Substitutions in a minibinder against chorismate mutase/prephenate dehydratase

The binder covered a mixed surface on the bifunctional chorismate mutase/prephenate dehydratase of Enterobacteriaceae: one face of a helix, the neighbouring strands, and a long loop at the end of the target sequence. All structures and binding outcomes described here were predicted by computation, and none was measured in a laboratory.

Target sequence: MLTQQALLQQHLNNTHPHSARIAFLGPKGSYSHLAARQYAARHFEQFIESGCAKFADIFHQVETGQADYAVVPIENTSSGAINDVYDLLQHTSLSIVGEMTVTIDHCILVSGATDLNTIETVYSHPQPFQQCSKFLSRYPHWKIDYTESTSAAMEKVAQANSPRVAALGSEAGGTLHGLQVLERIAANQTQNITRFLVLARKAINVSDQVPAKPLC

Starting binder, 66 residues: METLREASLRVAKEQGLDPIEVWYELYKRARAGMSGEEKERYRREQLPIFKEFFRENLEENIRLNQ

The predicted pose of the binder on its target:
């Protein structure tokens, strides 16, 4: 016979285990975070996010049941294969259960009403600045100030809440930090896209009629 | 003899599944009975093929989604 407290606890445990726990690399607003949210929004009513510092930690969390899904990058159209992830895939017990792409976009992100001529300082990681060099050459007055990540830049701009500062990063990351898009920077070249894999302990259903013997 | 790539594409089409997901499942099935040395040899042989297959699949998906 279950007590009122036991029934409530059972309900709370069932609610928590039914929420998908999703592990990914990096902080709030990273492309891995954005990929994890995109996947989760399509597949689950509720989910719990777990940002990790290393790919190996992501795989470990799912392998041990601390998380249910891993979302990890595998390929980027500009930089190529993510070798650390390929290496982990070769040895994991996990299965690939999904995939998606995230476009690497570049926006000037601001905390409130302003314009490009009012901005004095732009924060970001060095990589977006390199990828936007043609656009940035049109604004030589702007001070370029490096941060550890685009997420750190977005936090700094949100906290400053000044019309004179902006971040350079993704629209989706900006939205998560409460920023708005002032300018979408046109791609200098073919789109920059990262493919992500979704990994889980439970494999997809592939027909048992497929041979188990080694293939060429 | 059917390659892992060929089997993955055929099975994915037949079952309405993603070729990348099928590839990885078939890869795991293929090595399940292997010794540690056989697994490592198979890994080395298949790694560049994995990378090419994923890259080609990504390029195709980008083209189709444009």
């Amino acid at each position: 016979m279950l007590t009122q407290q036991a029934l409530l606890q059972q309900h709370l445990n069932n609610t928590h285990p039914h929420s998908a726990r999703i592990a990914f690399l990096g902080p709030k607003g990273s492309y891995s975070h954005l990929a994890a949210r995109q996947y989760a929004a399509r597949h689950f009513e509720q989910f719990i996010e777990s940002g990790c510092a290393k790919f190996a930690d992501i795989f470990h969390q799912v392998e041990t049941g601390q998380a249910d899904y891993a979302v990890v990058p595998i390929e980027n159209t500009s930089s190529g294969a993510i070798n650390d992830v390929y290496d982990l895939l070769q040895h994991t017990s996990l299965s690939i259960v999904g995939e998606m792409t995230v476009t690497i976009d570049h926006c000037i992100l601001v905390s409130g009403a302003t314009d490009l001529n009012t901005i004095e300082t732009v924060y970001s990681h060095p990589q977006p600045f390199q990828q936007c060099s043609k656009f940035l050459s049109r604004y030589p007055h702007w001070k370029i100030d490096y941060t550890e990540s685009t997420s750190a830049a977005m936090e700094k701009v949100a906290q400053a809440n000044s019309p004179r500062v902006a971040a350079l990063g993704s629209e989706a990351g900006g939205t998560l930090h409460g920023l708005q898009v002032l300018e979408r920077i046109a791609a200098n070249q073919t789109q920059n896209i990262t493919r992500f894999l979704v990994l889980a302990r439970k494999a997809i259903n592939v027909s048992d009629q497929v041979p188990a013997k080694p293939l060429c | 003899m059917e390659t892992l790539r060929e089997a993955s594409l055929r099975v994915a089409k037949e079952q309405g599944l993603d070729p990348i997901e099928v590839w990885y499942e078939l890869y795991k099935r293929a090595r399940a009975g292997m010794s540690g040395e056989e697994k490592e040899r198979y890994r080395r042989e298949q790694l560049p093929i994995f990378k090419e297959f994923f890259r080609e699949n990504l390029e195709e998906n980008i083209r189709l989604n444009q």

The binder's third helix lay against target Y86 and Q90 and reached the strand residues I74 and L197. Its second helix ran along target L94 to G98. Its N-terminus, first helix and part of the second helix met the target's terminal loop, from I204 to C216. Each variant was compared with its parent, the best design up to that point.

1. V22F replaced a valine in the binder's second helix that only grazed target I204. Predicted binding was reduced, and the parent was kept. The variant could not be placed reliably on the target, so its contacts were unknown. The much larger ring may have lacked room beside the target loop.

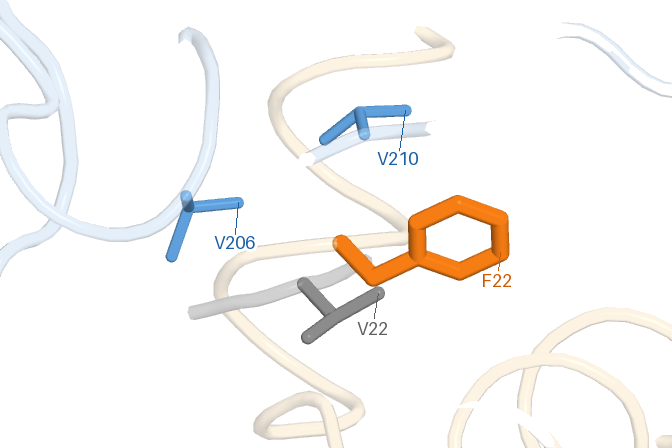
Close-up of V22F, with the old side chain in gray, the new one in orange, and target V206 and V210 in blue. Only one of the repeated predictions is pictured each time, with dashes for its possible hydrogen bonds; the text goes by what most predictions agree on, which may be fewer bonds.

2. E2W changed a glutamate in the binder's N-terminal loop that lightly brushed target L215 and C216. The variant was less likely to bind, by the model, and was set aside. No dependable binding arrangement emerged. A bulky indole could have disturbed the pairing of the two chain ends, although no contacts were available to support this.

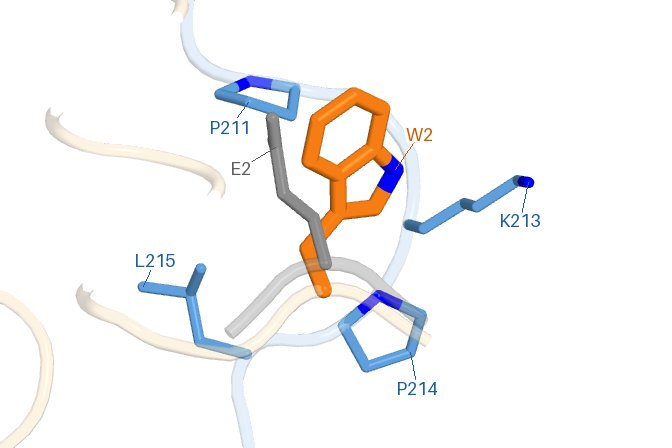
E2W is shown with target P211, K213, P214 and L215.

3. R55N shortened a third-helix arginine that had marginal contact with target E75. Predicted binding was essentially unchanged, and R55 stayed. The asparagine hydrogen-bonded to target Y86, and the binder shifted, gaining packing against target V206, Q209 and P211 while its N-terminal residues lost contacts with target C216. These gains and losses probably offset each other.

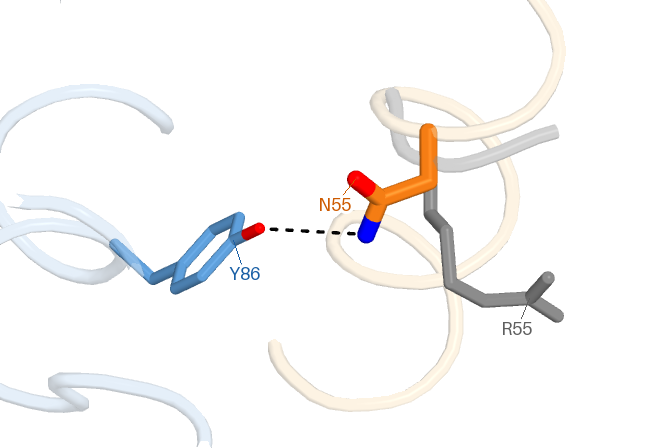
R55N is shown beside target Y86, with the old binder laid onto the new pose.

4. K51W replaced a third-helix lysine that lay against target A81 and Y86 and hydrogen-bonded to target N83. Computed binding went down sharply, and the lysine was retained. The model found no trustworthy placement for this variant. Lysine offers a slender, flexible stem for packing and a polar tip for hydrogen bonding, and a rigid, wide tryptophan probably could not do both jobs in that space.

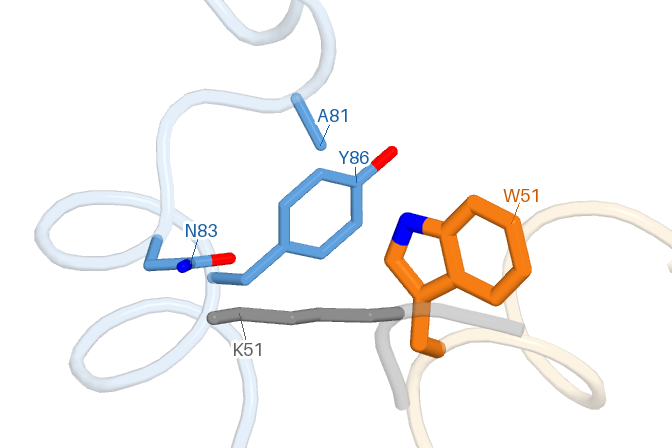
K51W is shown with target A81, N83 and Y86.

5. L26K exchanged a second-helix leucine that rested on target V210. The variant was expected to be a weaker binder and was not carried forward. Its position on the target was uncertain. A likely explanation was that a charged group made a poor partner for the nonpolar valine, since covering a charge costs its favorable contact with water.

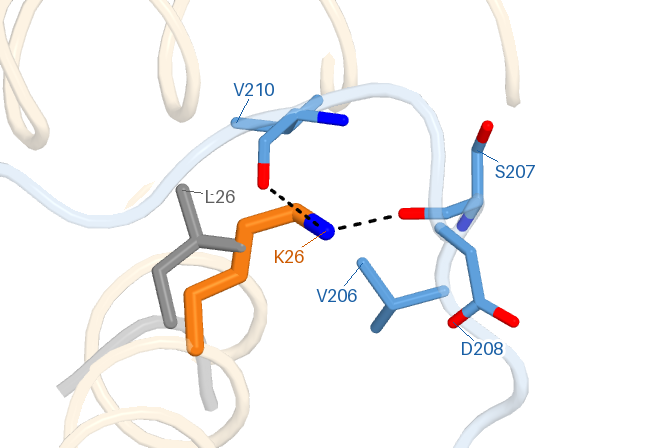
L26K is shown near target V206, S207, D208 and V210.

6. Y24K replaced a second-helix tyrosine that packed against target L89, S95 and I96 and hydrogen-bonded to the L89 backbone. Predicted binding was improved, and this variant became the parent. The lysine lay along target Q90 and hydrogen-bonded to the backbone of target L94. Binder E21 traded packing against target I96 and V97 for packing and a hydrogen bond with S95. Binder Y27 reached target H91, and binder D18 no longer sat near the like charge of target E99. The flexible lysine may have let the helix settle more comfortably against the target.

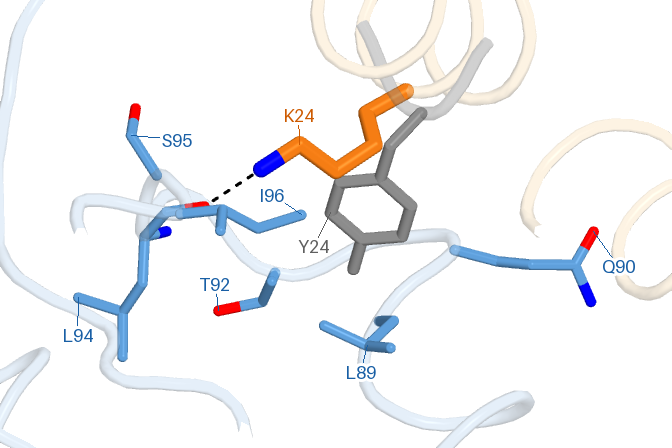
Y24K is shown among target L89, Q90, T92, L94, S95 and I96.

7. I62V trimmed a third-helix isoleucine that, in this parent, packed against target E99. Computed binding stayed about level, and the parent was kept. Valine made the same contact, which suggested that isoleucine's extra carbon contributed little.

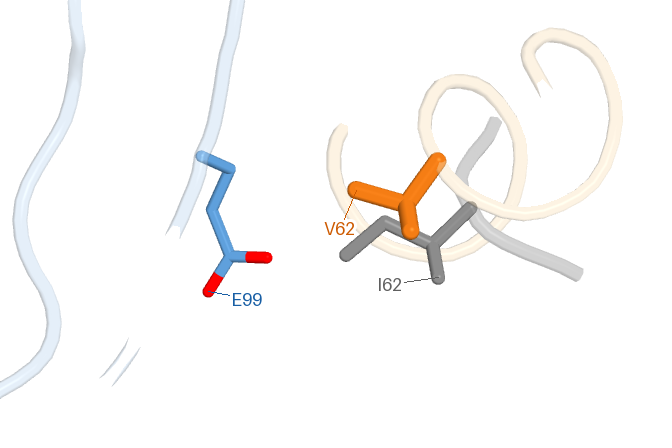
I62V is shown beside target E99.

8. E59Y changed a third-helix glutamate that had no consistent contact with the target. By the model, the variant was about as likely to bind as the parent, and it was not adopted. The tyrosine only skimmed target R195, while binder Y42 lost its hydrogen bond to the backbone of target L215. The ring appeared too peripheral to add useful packing.

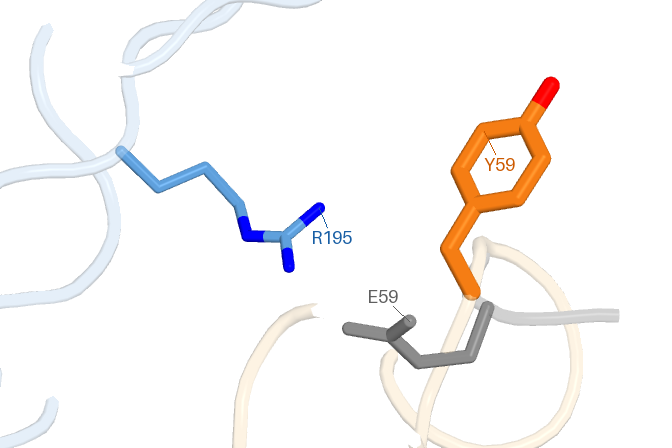
E59Y is shown with target R195.

9. I49K replaced a third-helix isoleucine that made no lasting contact with the target. Computed binding went up, and the substitution joined Y24K in the parent. The lysine itself only brushed target C216. Elsewhere, binder K24 gained packing against target T92, binder Y27 hydrogen-bonded to target H91, and binder R43 moved its packing from target D87 to H91. A charged residue may have suited this position at the margin better than a hydrophobic one, but its own contact did not explain the gain.

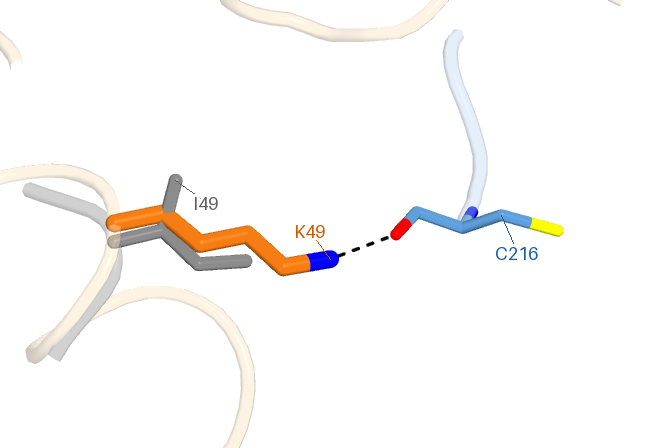
I49K is shown with target C216.

10. D18P altered the loop between the binder's first two helices, where the aspartate had no stable target contact in this parent. The variant was expected to be a stronger binder and became the parent, keeping Y24K and I49K. The proline and neighbouring binder L17 both packed against target I204. Binder I20 met target I96, and binder E21 hydrogen-bonded to the I96 backbone, while binder A30 and L47 lost contact with target P214 and D87, respectively. Proline probably helped by supplying a nonpolar surface and stiffening the entry to the second helix.

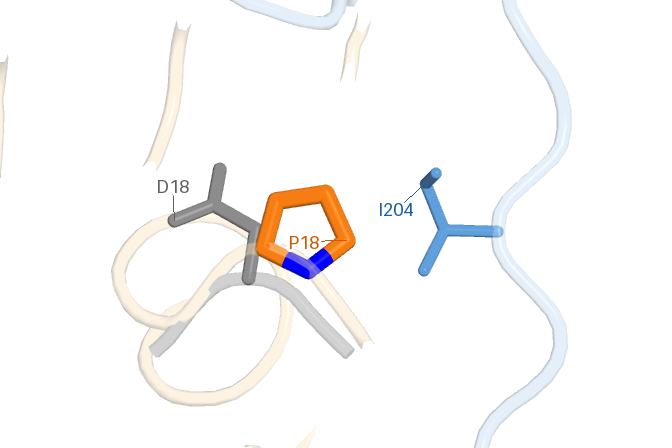
D18P is shown beside target I204.

11. M1G removed the side chain of the binder's first residue, which lay against target P214 and C216. Predicted binding was effectively unchanged, and M1 remained. Glycine kept only a faint contact with target C216, and binder N65 lost its packing against target V97. Side-chain packing at this probably mobile chain end seemed to matter little.

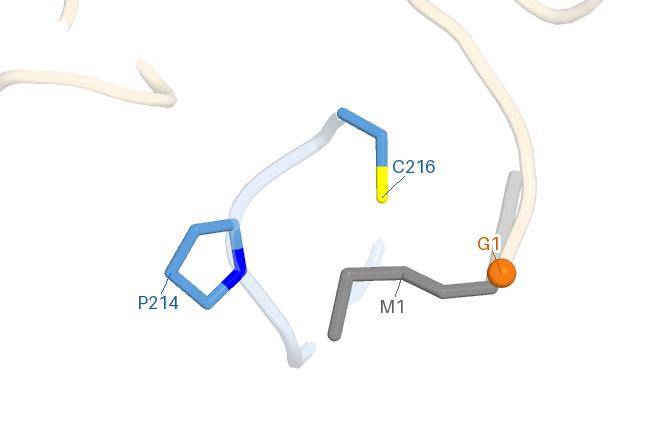
M1G is shown with target P214 and C216.

12. F54M replaced a third-helix phenylalanine nestled among target I74, Y86, L89, I96 and L197. Computed binding held roughly steady, and the parent was retained. Methionine reached only Y86 and I96 of that group, but binder N61 gained a hydrogen bond to the target I96 backbone and binder N65 packed against target K202. A flexible hydrophobic residue appeared adequate, perhaps because these new contacts made up for the lost ones.

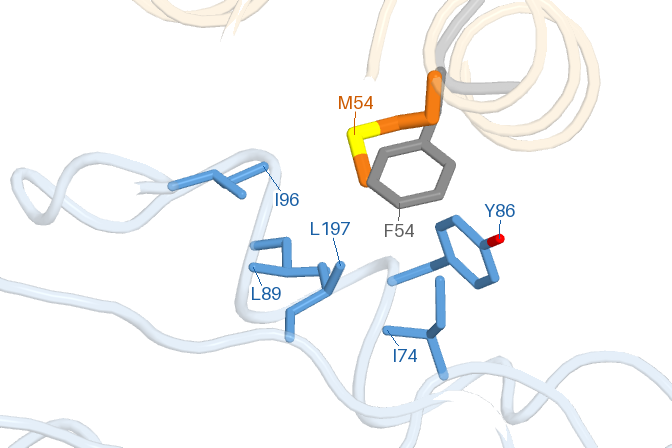
F54M is shown among target I74, Y86, L89, I96 and L197.

13. E21V changed a second-helix glutamate that packed against target S95 and I204 and hydrogen-bonded to the target I96 backbone. Predicted binding was reduced, so E21 stayed. The valine contacted target V206 instead. Binder K24 gained hydrogen bonds to the backbone of target L89 and T92, but binder Q15 lost its hold on target S207, and binder L17 moved from target I204 to Q209. Valine branches close to the backbone and is less suited to helices, so it may have disturbed the fit against the target loop.

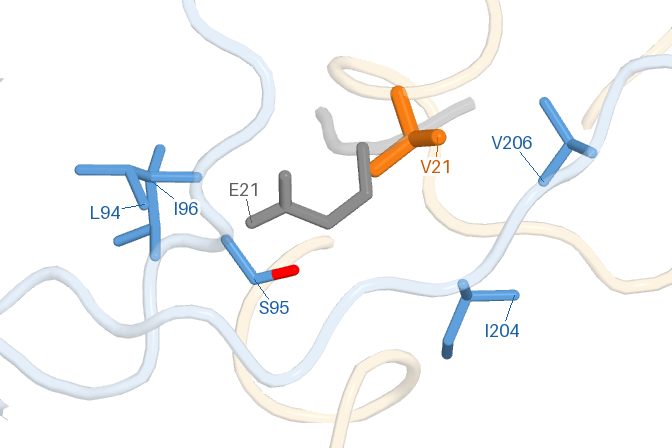
E21V is shown with target L94, S95, I96, I204 and V206.

14. L58I swapped a third-helix leucine that touched target I96, E99 and L197 for its isomer. The variant was expected to bind about as well as the parent, which was kept. Isoleucine retained only the I96 contact, while binder L47 regained target D87 and binder N65 lost target V97. The exact shape of this hydrophobic side chain did not appear critical.

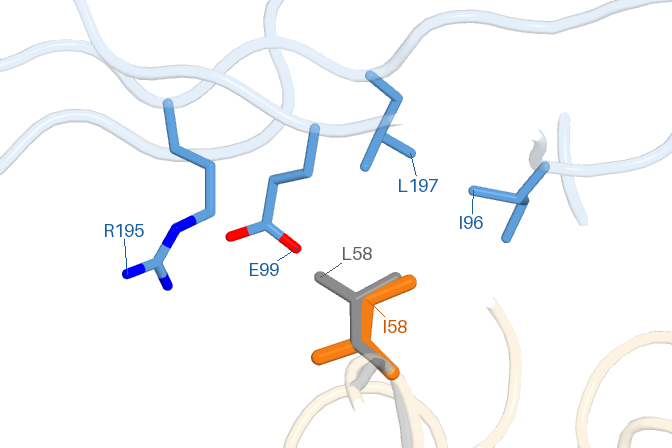
L58I is shown with target I96, E99, R195 and L197.

15. E21A cut back the binder glutamate that lay against target S95 and I204 and hydrogen-bonded to the target I96 backbone. Predicted binding was about unchanged, and the parent stood. Alanine still touched target I204, binder K24 gained a hydrogen bond to the target T92 backbone, and binder N65 moved its packing from target V97 to K202. The glutamate therefore seemed dispensable, and the penalty for E21V more likely came from valine's shape than from the missing charge or hydrogen bond.

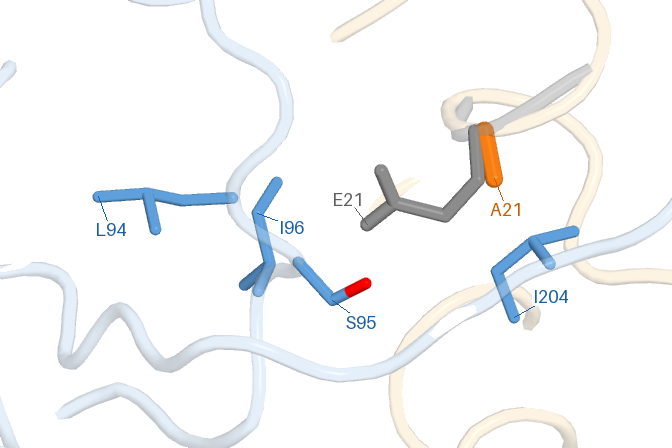
E21A is shown with target L94, S95, I96 and I204.

The best design overall was variant 10, which combined D18P, Y24K and I49K. By the model, it was far more likely to bind than the starting design, and its interface was predicted with confidence.

Final binder: METLREASLRVAKEQGLPPIEVWKELYKRARAGMSGEEKERYRREQLPKFKEFFRENLEENIRLNQ

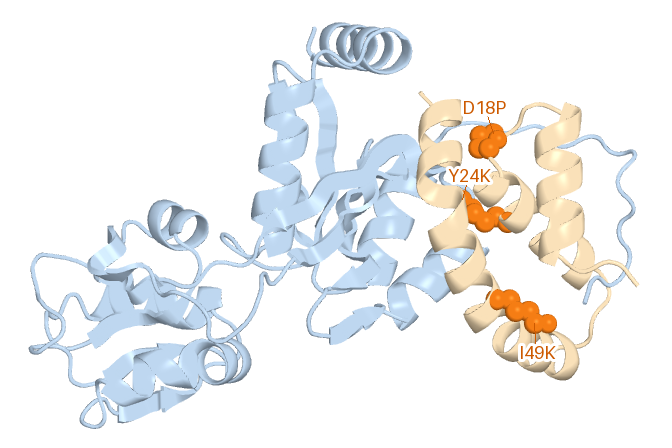
The whole final complex is shown with the target in pale blue, the binder in pale orange, and the D18P, Y24K and I49K side chains as orange spheres.

Along the target's helix and the loop just after it, the predictions favored long, flexible side chains with polar tips: binder K51 against target N83 and Y86, and binder K24 against target Q90, T92 and the L94 backbone. Along the target's terminal loop they favored nonpolar partners, with binder P18 on target I204 and binder L26 on target V210. Binder Q15 and R29 hydrogen-bonded to that loop's backbone, and binder Y27 engaged target Q90 and H91, although these positions were never varied. Binder positions 54, 58 and 62 covered the target strands around I96, and each tolerated the one hydrophobic alternative tried. At the margin, lysine was preferred to isoleucine at binder position 49, while binder position 21 accepted either glutamate or alanine. The predictions argued against large aromatic residues at binder positions 2 and 22, lysine at 26, valine at 21 and, most strongly, tryptophan at 51.